Engineer: The target is an MPN domain-containing protein, possibly just one domain of it: MLHVVQRKDTLDKIGYEELVDIDGIGETKACQILASFELARRYFGKKDVKITFPSDVLPFVRDISDKRQEHFVCLALNGANEVIGNRVVTVGLLNSNQVHPREVFSDAIVDRAASIILVHNHPSGDTEPSQEDIAITKRLVQAGELLGIKIHDHVIMSKNGYTSMKERGVI

The starting binder is a nanobody, with this sequence: EVQLVESGGGLVQAGESLRLSCAASGSISGVETWGWYRQPPGKQREGVAAIFRSSNPAYAESVKGRFAISKANAKNTVYLQMNSLRPEDTAVYYCKVFEGFDEYWGQGTQVTVSS

Computed backbone of the complex, before any changes:
């Protein structure tokens, strides 16, 4: 079985007919093997993707896209850029007093993050960064440099889309 | 609901080129982001190239200058031109789109680069 799987390049491309042709594998075992491949594909699909582009964060923050208050979220990443933590840091009007480096980075330390991505929503639907959004972002980047925790991006999102601070040159 | 069909994968020698295609169908009016991802053998799936709402592409560092993503809007098809292929580019390549917050993936196409 293992040699057949390696020949096919991926586990999920092995068909029923190929499995039942293997000596010692009958219909029941072939179905169990295929079900295990499908379960593994479903279980690891989303979690097995590195964060590479700003849009890769959207599945993790879907629930705040339609909130009527701003929610500021910190996504903690491991060394392989996989999400290992997802915490709401503050809710309500976002200003520099409410989004303080100690609040952002204490959560990242609890999650043992190698790096973080920041996300918040704009209930208005406009994803253009405000002056306060830019100022907060620059403060957090500076704090992250001192703490050795890189901020990959700060994404502003709404039902209508998103804006990446990194793509805008703020980071 | 969006359906994606990839094509163009295959076996090539290092230094050669391939062009992957991903044709989208179904309810695609809300699709905002088109991307290519790959899963090298025994490794996690990683982003390769993406286009957001326009022809403003982004690339993984490992492929910048060698790969180019483009989109033919009239055909609802995105392409990945892969030049100067290396053995480390060997992977199953997946097309992905976002419609709002829903992700849709293709089934993948194998690219194998031999030395």
């Amino acid at each position: 079985m293992l040699h057949v799987v390696q020949r096919k390049d991926t586990l999920d491309k092995i068909g029923y007919e190929e499995l039942v042709d293997i000596d010692g594998i009958g219909e029941t075992k072939a179905c169990q093997i295929l079900a295990s491949f499908e379960l593994a594909r479903r279980y690891f699909g989303k979690k097995d993707v590195k964060i590479t582009f700003p849009s890769d964060v959207l599945p993790f923050v879907r629930d705040i896209s339609d909130k009527r208050q701003e929610h500021f979220v910190c996504l903690a990443l491991n060394g392989a850029n996989e999400v290992i933590g997802n915490r709401v840091v503050t809710v309500g009007l976002l200003n520099s007093n409410q989004v303080h480096p100690r609040e952002v980075f204490s959560d990242a330390i609890v999650d043992r993050a190698a790096s973080i991505i920041l996300v918040h929503n704009h209930p208005s639907g406009d994803t253009e960064p405000s002056q306060e959004d830019i100022a907060i972002t620059k403060r957090l980047v500076q704090a992250g440099e001192l703490l050795g925790i890189k901020i990959h991006d700060h994404v502003i999102m709404s039902k209508n889309g998103y804006t990446s601070m990194k793509e805008r040159g703020v980071i | 609901e969006v359906q994606l069909v990839e094509s163009g994968g295959g076996l090539v020698q290092a230094g050669e080129s391939l062009r992957l295609s991903c044709a989208a169908s179904g309810s695609i009016s809300g699709v905002e982001t088109w991307g290519w991802y790959r899963q090298p053998p025994g490794k996690q799936r990683e982003g390769v190239a993406a286009i957001f709402r326009s022809s403003n592409p982004a690339y993984a560092e490992s492929v910048k200058g060698r790969f180019a993503i483009s989109k033919a809007n009239a055909k609802n098809t995105v392409y990945l031109q892969m030049n100067s292929l290396r053995p480390e580019d060997t992977a199953v390549y997946y097309c992905k789109v976002f419609e709002g917050f829903d992700e849709y993936w293709g089934q993948g196409t194998q690219v194998t680069v031999s030395s």

How does it sit?

Analyst: Both the structures and the binding changes come from a prediction model, so nothing here is measured. Numbering runs sequentially along each chain rather than by an antibody scheme.

The binder's framework does much of the work. R45 and G47 make backbone hydrogen bonds along the target's D48 to T52 loop, and Y37 hydrogen bonds to target D56. CDR2 rests against target F53 and Y162. CDR3 reaches across L58 and P59, with salt bridges from binder K96 to target D56 and from binder D102 to target R62.

Engineer: In the binder's CDR2, F52 lies against target Y162. What does F52M do?

Analyst: It is predicted to be helpful, and this mutant becomes the working design. M52 touches the same tyrosine, so the contacts don't explain the gain. A flexible chain may simply fit there more easily than a rigid ring.

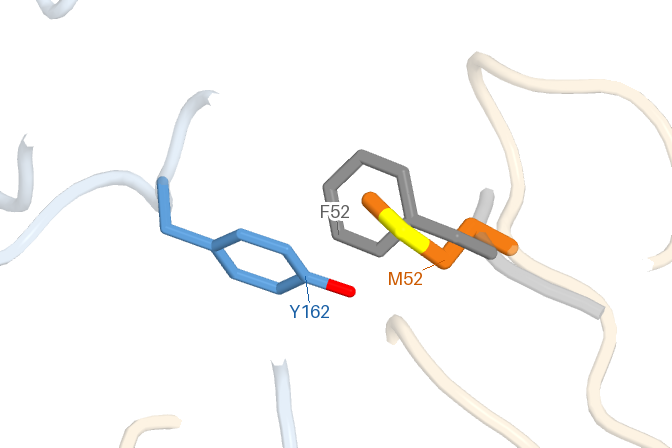
F52M beside target Y162, with the old side chain gray, the new one orange and target residues blue. Each close-up shows one of several predicted models, with close polar atoms joined by dashes; the discussion ignores those that don't recur across predictions.

Engineer: F101 in CDR3 contacts target L58, R62, S65 and M157 to K159, and its backbone hydrogen bonds to R62. What about F101Y?

Analyst: That is predicted to be harmful, so F101 stays. The mutant has no reliable pose from which to read contacts. Possibly the added hydroxyl finds neither room nor a partner.

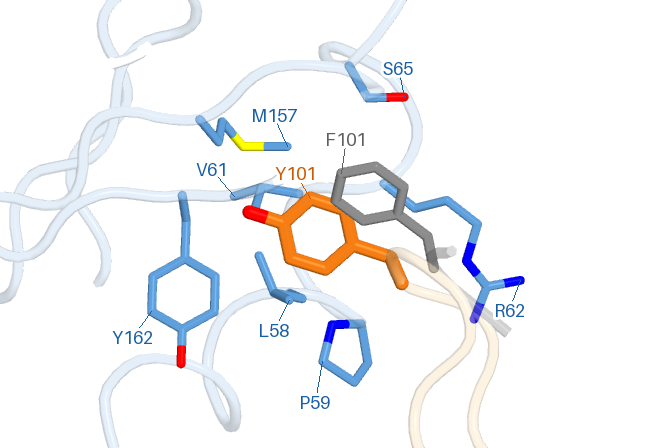
F101Y laid onto the earlier design's pose, near target L58, R62, S65 and M157.

Engineer: F101Q/D102G replaces that same ring, along with the aspartate paired with target R62. How does it fare?

Analyst: The pair is predicted to be harmless but no improvement, and it is set aside. Q101 only grazes R62, G102 has no lasting contact, and binder F98 leaves S55 and P59. Meanwhile binder T33 gains a hydrogen bond to Y162 and M52 reaches P54, which may offset the losses.

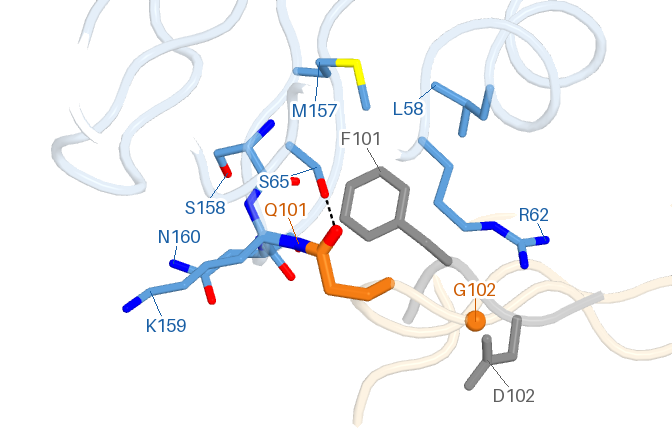
F101Q/D102G near target L58, R62, S65 and M157 to N160.

Engineer: And F101I, in the ring's place between target L58 and the M157 to K159 stretch?

Analyst: It is predicted to be very helpful and joins the working design. I101 keeps L58, M157, K159 and the backbone bond to R62, and adds G161, while no longer lying against R62, S65 or S158. I infer that a compact, branched hydrophobic group fits this recess better than a ring.

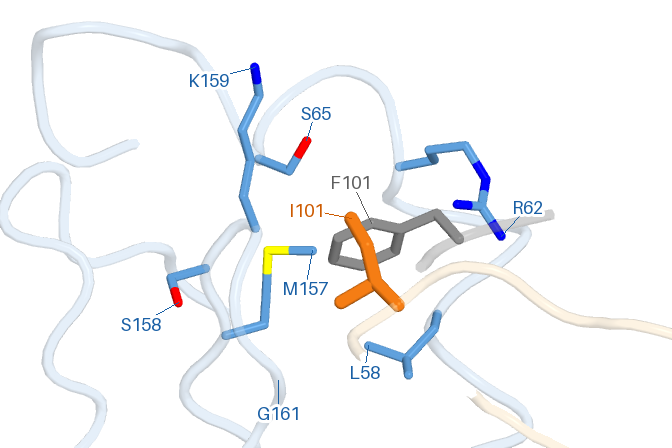
F101I among target L58, R62, M157, K159 and G161.

Engineer: With I101 in that recess and D102 still paired with target R62, what comes of I101F/D102L?

Analyst: The combination is predicted to be very harmful, and we keep neither. F101 resumes its old side-chain contacts without the backbone bond to R62, and L102 hardly reaches that arginine. Giving up isoleucine probably explains some of the drop, but the lost salt bridge's share can't be separated out.

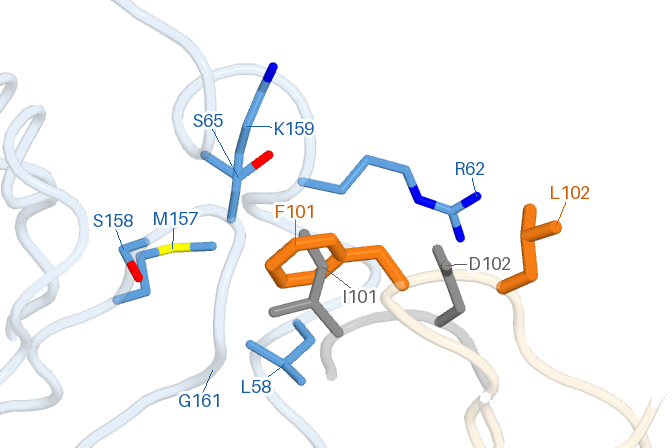
I101F/D102L near target L58, R62, S65 and M157.

Engineer: Binder A50 touches target F53, and E103 just brushes P59 and R62. What happens with A50V/E103W?

Analyst: Together they are predicted to be harmful, so the working design stands. V50 still touches F53, and W103 lies against P59 and R62, but the pose shifts and binder K96 loses its salt bridge to D56. The added bulk may push the binder out of position, though either mutation could be responsible.

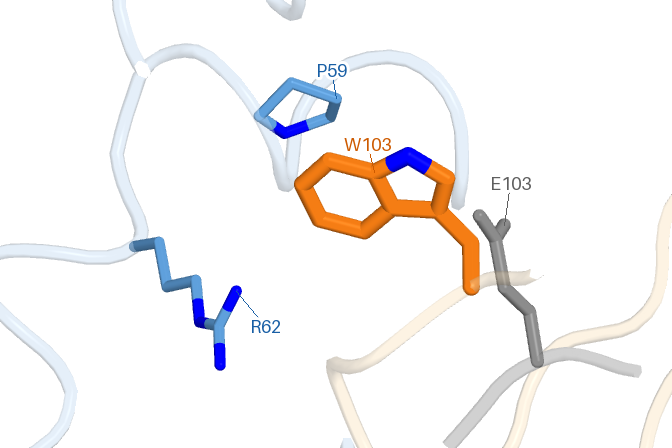
E103W beside target P59 and R62.

Engineer: F98, in CDR3, now rests on target S55 and L58. How about F98L?

Analyst: This one is predicted to be helpful and is carried forward. L98 keeps L58 and lets go of S55. No new contact accounts for the gain, though a smaller hydrophobic residue may let the loop settle more comfortably.

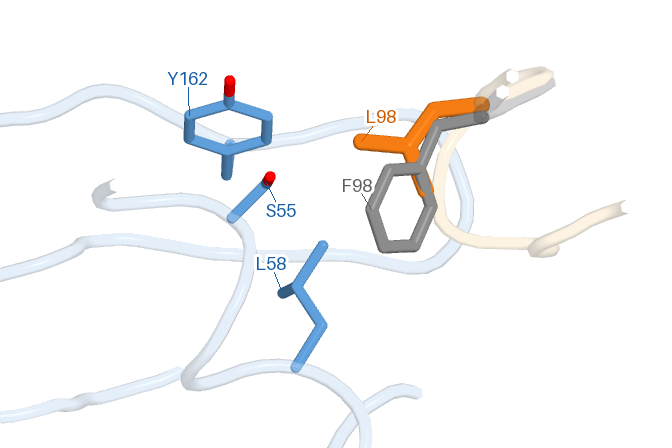
F98L near target S55, L58 and Y162.

Engineer: T33 in CDR1 skims target Y162, while M52 now lies on F53 and P54. What does T33V/M52L give?

Analyst: It is predicted to be harmless, with no gain to keep. V33 and binder L98 both settle against Y162, but L52 leaves F53 and P54 and only grazes Y162 and E167. It looks like an even trade of nonpolar contacts.

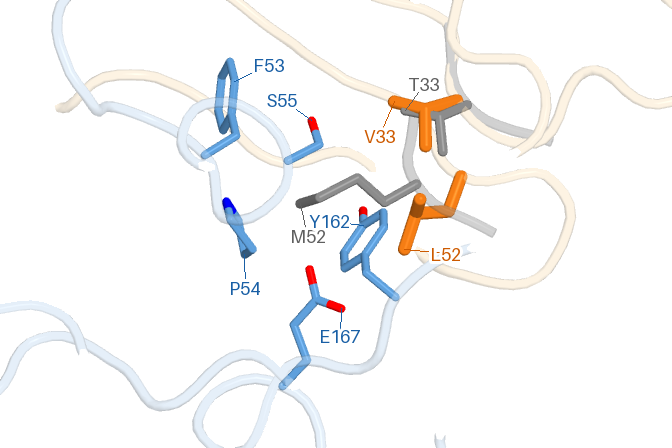
T33V/M52L near target F53, P54, Y162 and E167.

Engineer: What about D102Y, at the binder's salt bridge to target R62?

Analyst: It is predicted to be very harmful, and D102 remains. The binder takes a different pose, with Y102 against target T52, F53, P54, D153 and K166, and hydrogen bonded to D153. Those contacts come from docking differently, so they don't add to the old interface. Since glycine was tolerated here alongside Q101, the trouble may be the bulk as well as the lost charge.

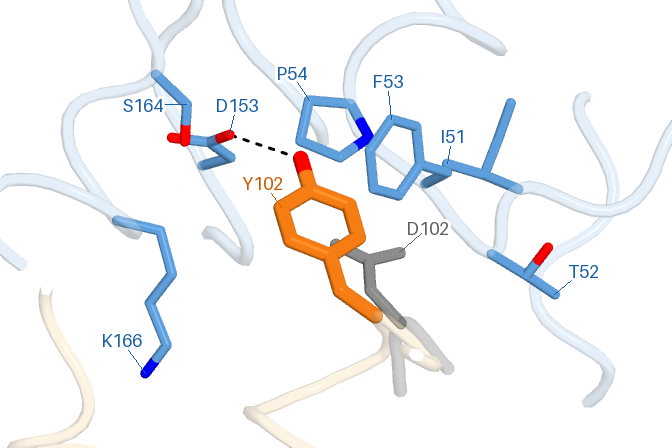
D102Y with the old binder laid onto the new pose, near target F53, P54, D153 and K166.

Engineer: I101 currently touches target L58, S158, K159 and G161, with its backbone bonded to R62. How does I101T compare?

Analyst: Threonine is predicted to be harmful, so isoleucine stays. T101 keeps L58, G161 and the backbone bond but loses S158 and K159, while binder L98 picks up Y162. Threonine is branched like isoleucine but shorter and polar, so it probably fills the recess less well.

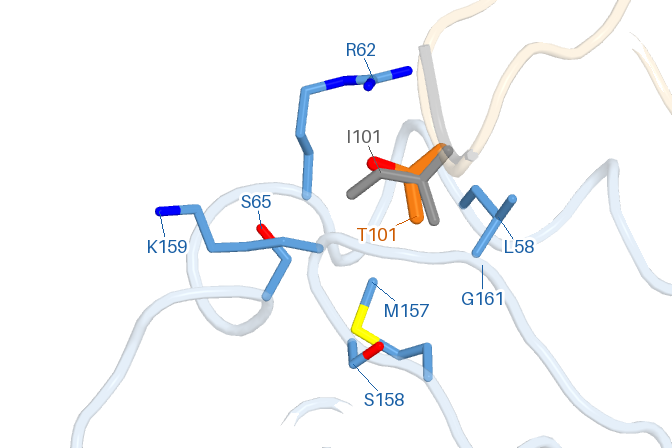
I101T near target L58, R62, S158, K159 and G161.

Engineer: In CDR2, M52 touches target F53 and P54, and A58 touches F53. What is the effect of M52L/A58S?

Analyst: The mutant is predicted to be harmless, essentially level with the working design, which stays as it is. S58 contacts F53 as alanine did, and L52 again sits at the edge of Y162 and E167. Neither appears to offer the target anything useful.

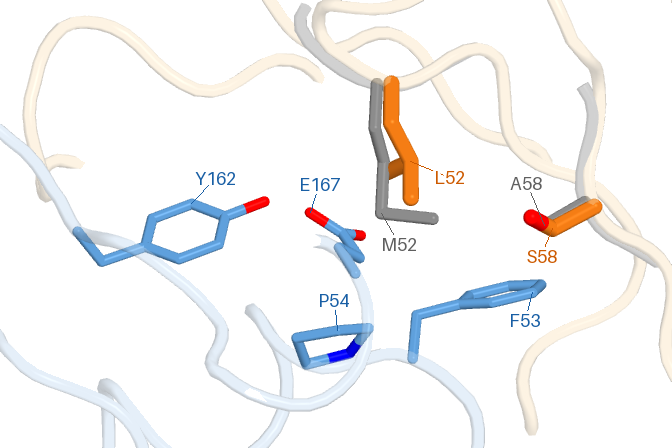
M52L/A58S near target F53, P54, Y162 and E167.

Engineer: A50 and M52 both contact target F53, with M52 also on P54. What about A50Y/M52R?

Analyst: The pair is predicted to be helpful, and both enter the working design. Y50 covers F53, P54 and E167, and hydrogen bonds to E167. R52 lies along Y162, bonds to its backbone and forms a salt bridge with E167. Elsewhere, binder L98 gains Y162, A58 leaves F53, and E46 trades its salt bridge with target K50 for plain contact. The likely benefit is that both new side chains engage a glutamate that had little attention, though this mutant can't divide the credit.

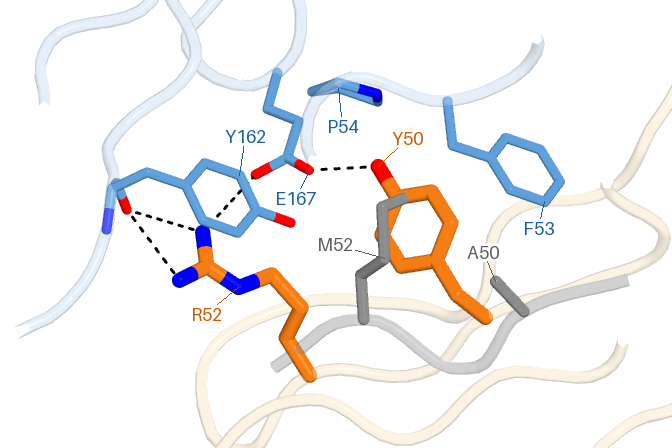
A50Y/M52R near target F53, P54, Y162 and E167.

Engineer: Binder G100 sits in faint contact with target K159, N160 and G161. What does G100R do?

Analyst: It is predicted to be harmful and is dropped. R100 bonds to the backbone of K159 and rests on N160, and binder A58 regains F53. However, R52 loses its salt bridge to E167, and Y50 no longer lies snugly against that glutamate. A local gain in CDR3 seems to come at the expense of CDR2.

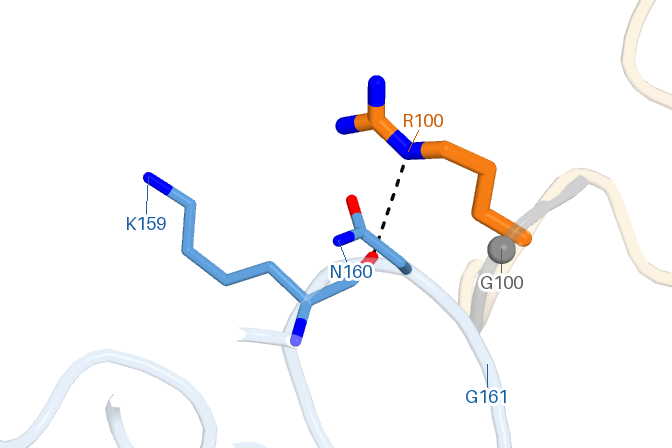
G100R beside target K159, N160 and G161.

Engineer: Binder Y50 covers target F53 and P54 and hydrogen bonds to E167. What if it becomes Y50F?

Analyst: Removing the hydroxyl is predicted to be harmful, so tyrosine stays. F50 touches F53 and S55 but loses P54 and E167. Binder A58 and I101 pick up F53 and S158 respectively, while E46 leaves K50. Because only the hydroxyl is removed, this suggests that its bond to E167 matters, perhaps also for positioning the ring.

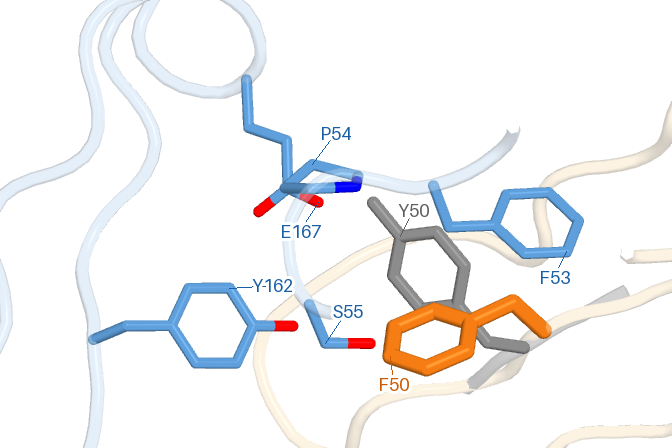
Y50F near target F53, P54, S55 and E167.

Engineer: R52 engages target Y162 and E167, while I101 contacts L58, K159 and G161. How does R52L/I101L fare?

Analyst: That combination is predicted to be harmful, and neither is adopted. L52 makes only glancing contact with Y162 and E167, without the hydrogen bond or salt bridge. L101 keeps isoleucine's contacts, including the backbone bond to R62, and adds M157 and S158. Losing the arginine is the likelier cause, but the two aren't separated here.

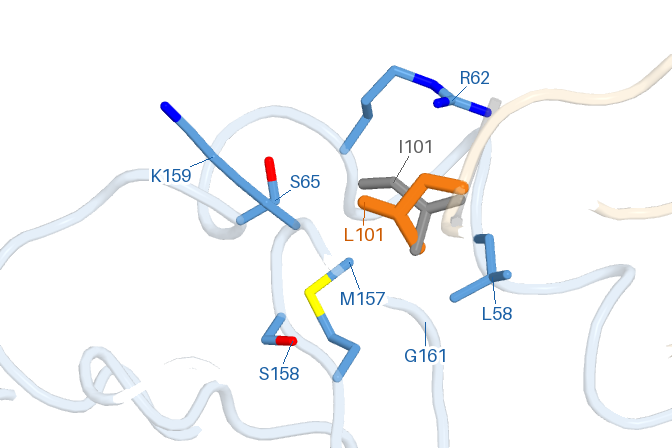
I101L near target L58, R62, M157, K159 and G161.

Engineer: Which design comes out best overall?

Analyst: The one with A50Y/F52R/F98L/F101I relative to the start. It is predicted to bind far better, with a confidently modelled interface. Its sequence is: EVQLVESGGGLVQAGESLRLSCAASGSISGVETWGWYRQPPGKQREGVAYIRRSSNPAYAESVKGRFAISKANAKNTVYLQMNSLRPEDTAVYYCKVLEGIDEYWGQGTQVTVSS

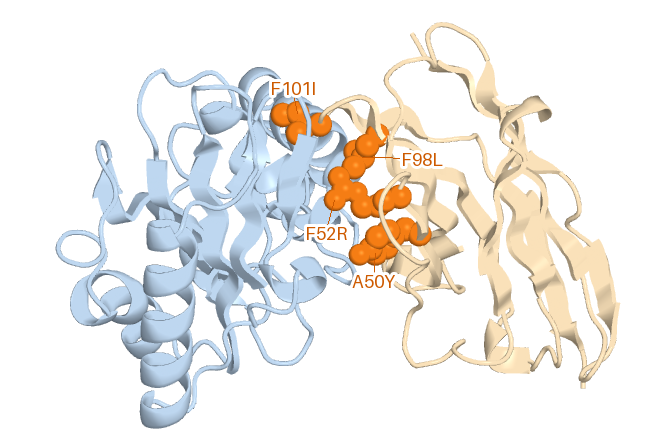
The final complex, with the target pale blue, the binder pale orange and side chains that differ from the start as orange spheres.

Engineer: So what does this target want from a binder?

Analyst: The predictions favor a compact hydrophobic residue at binder position 101, best isoleucine, between target L58, K159 and G161, and leucine over phenylalanine at 98. In CDR2 they favor tyrosine at 50 and arginine at 52, which cover target F53, P54 and Y162 while giving E167 a hydrogen bond and a positive charge.

The best design also keeps K96 paired with target D56 and D102 with target R62. Its framework contacts, from Y37 and Q44 to G47, are never mutated, so their importance is untested.

The predictions disfavor aromatic rings or threonine in place of I101, tyrosine at 102, arginine at 100 and removal of the Y50 hydroxyl. They also caution against bulky additions that gain a local contact while moving the binder or breaking a salt bridge elsewhere.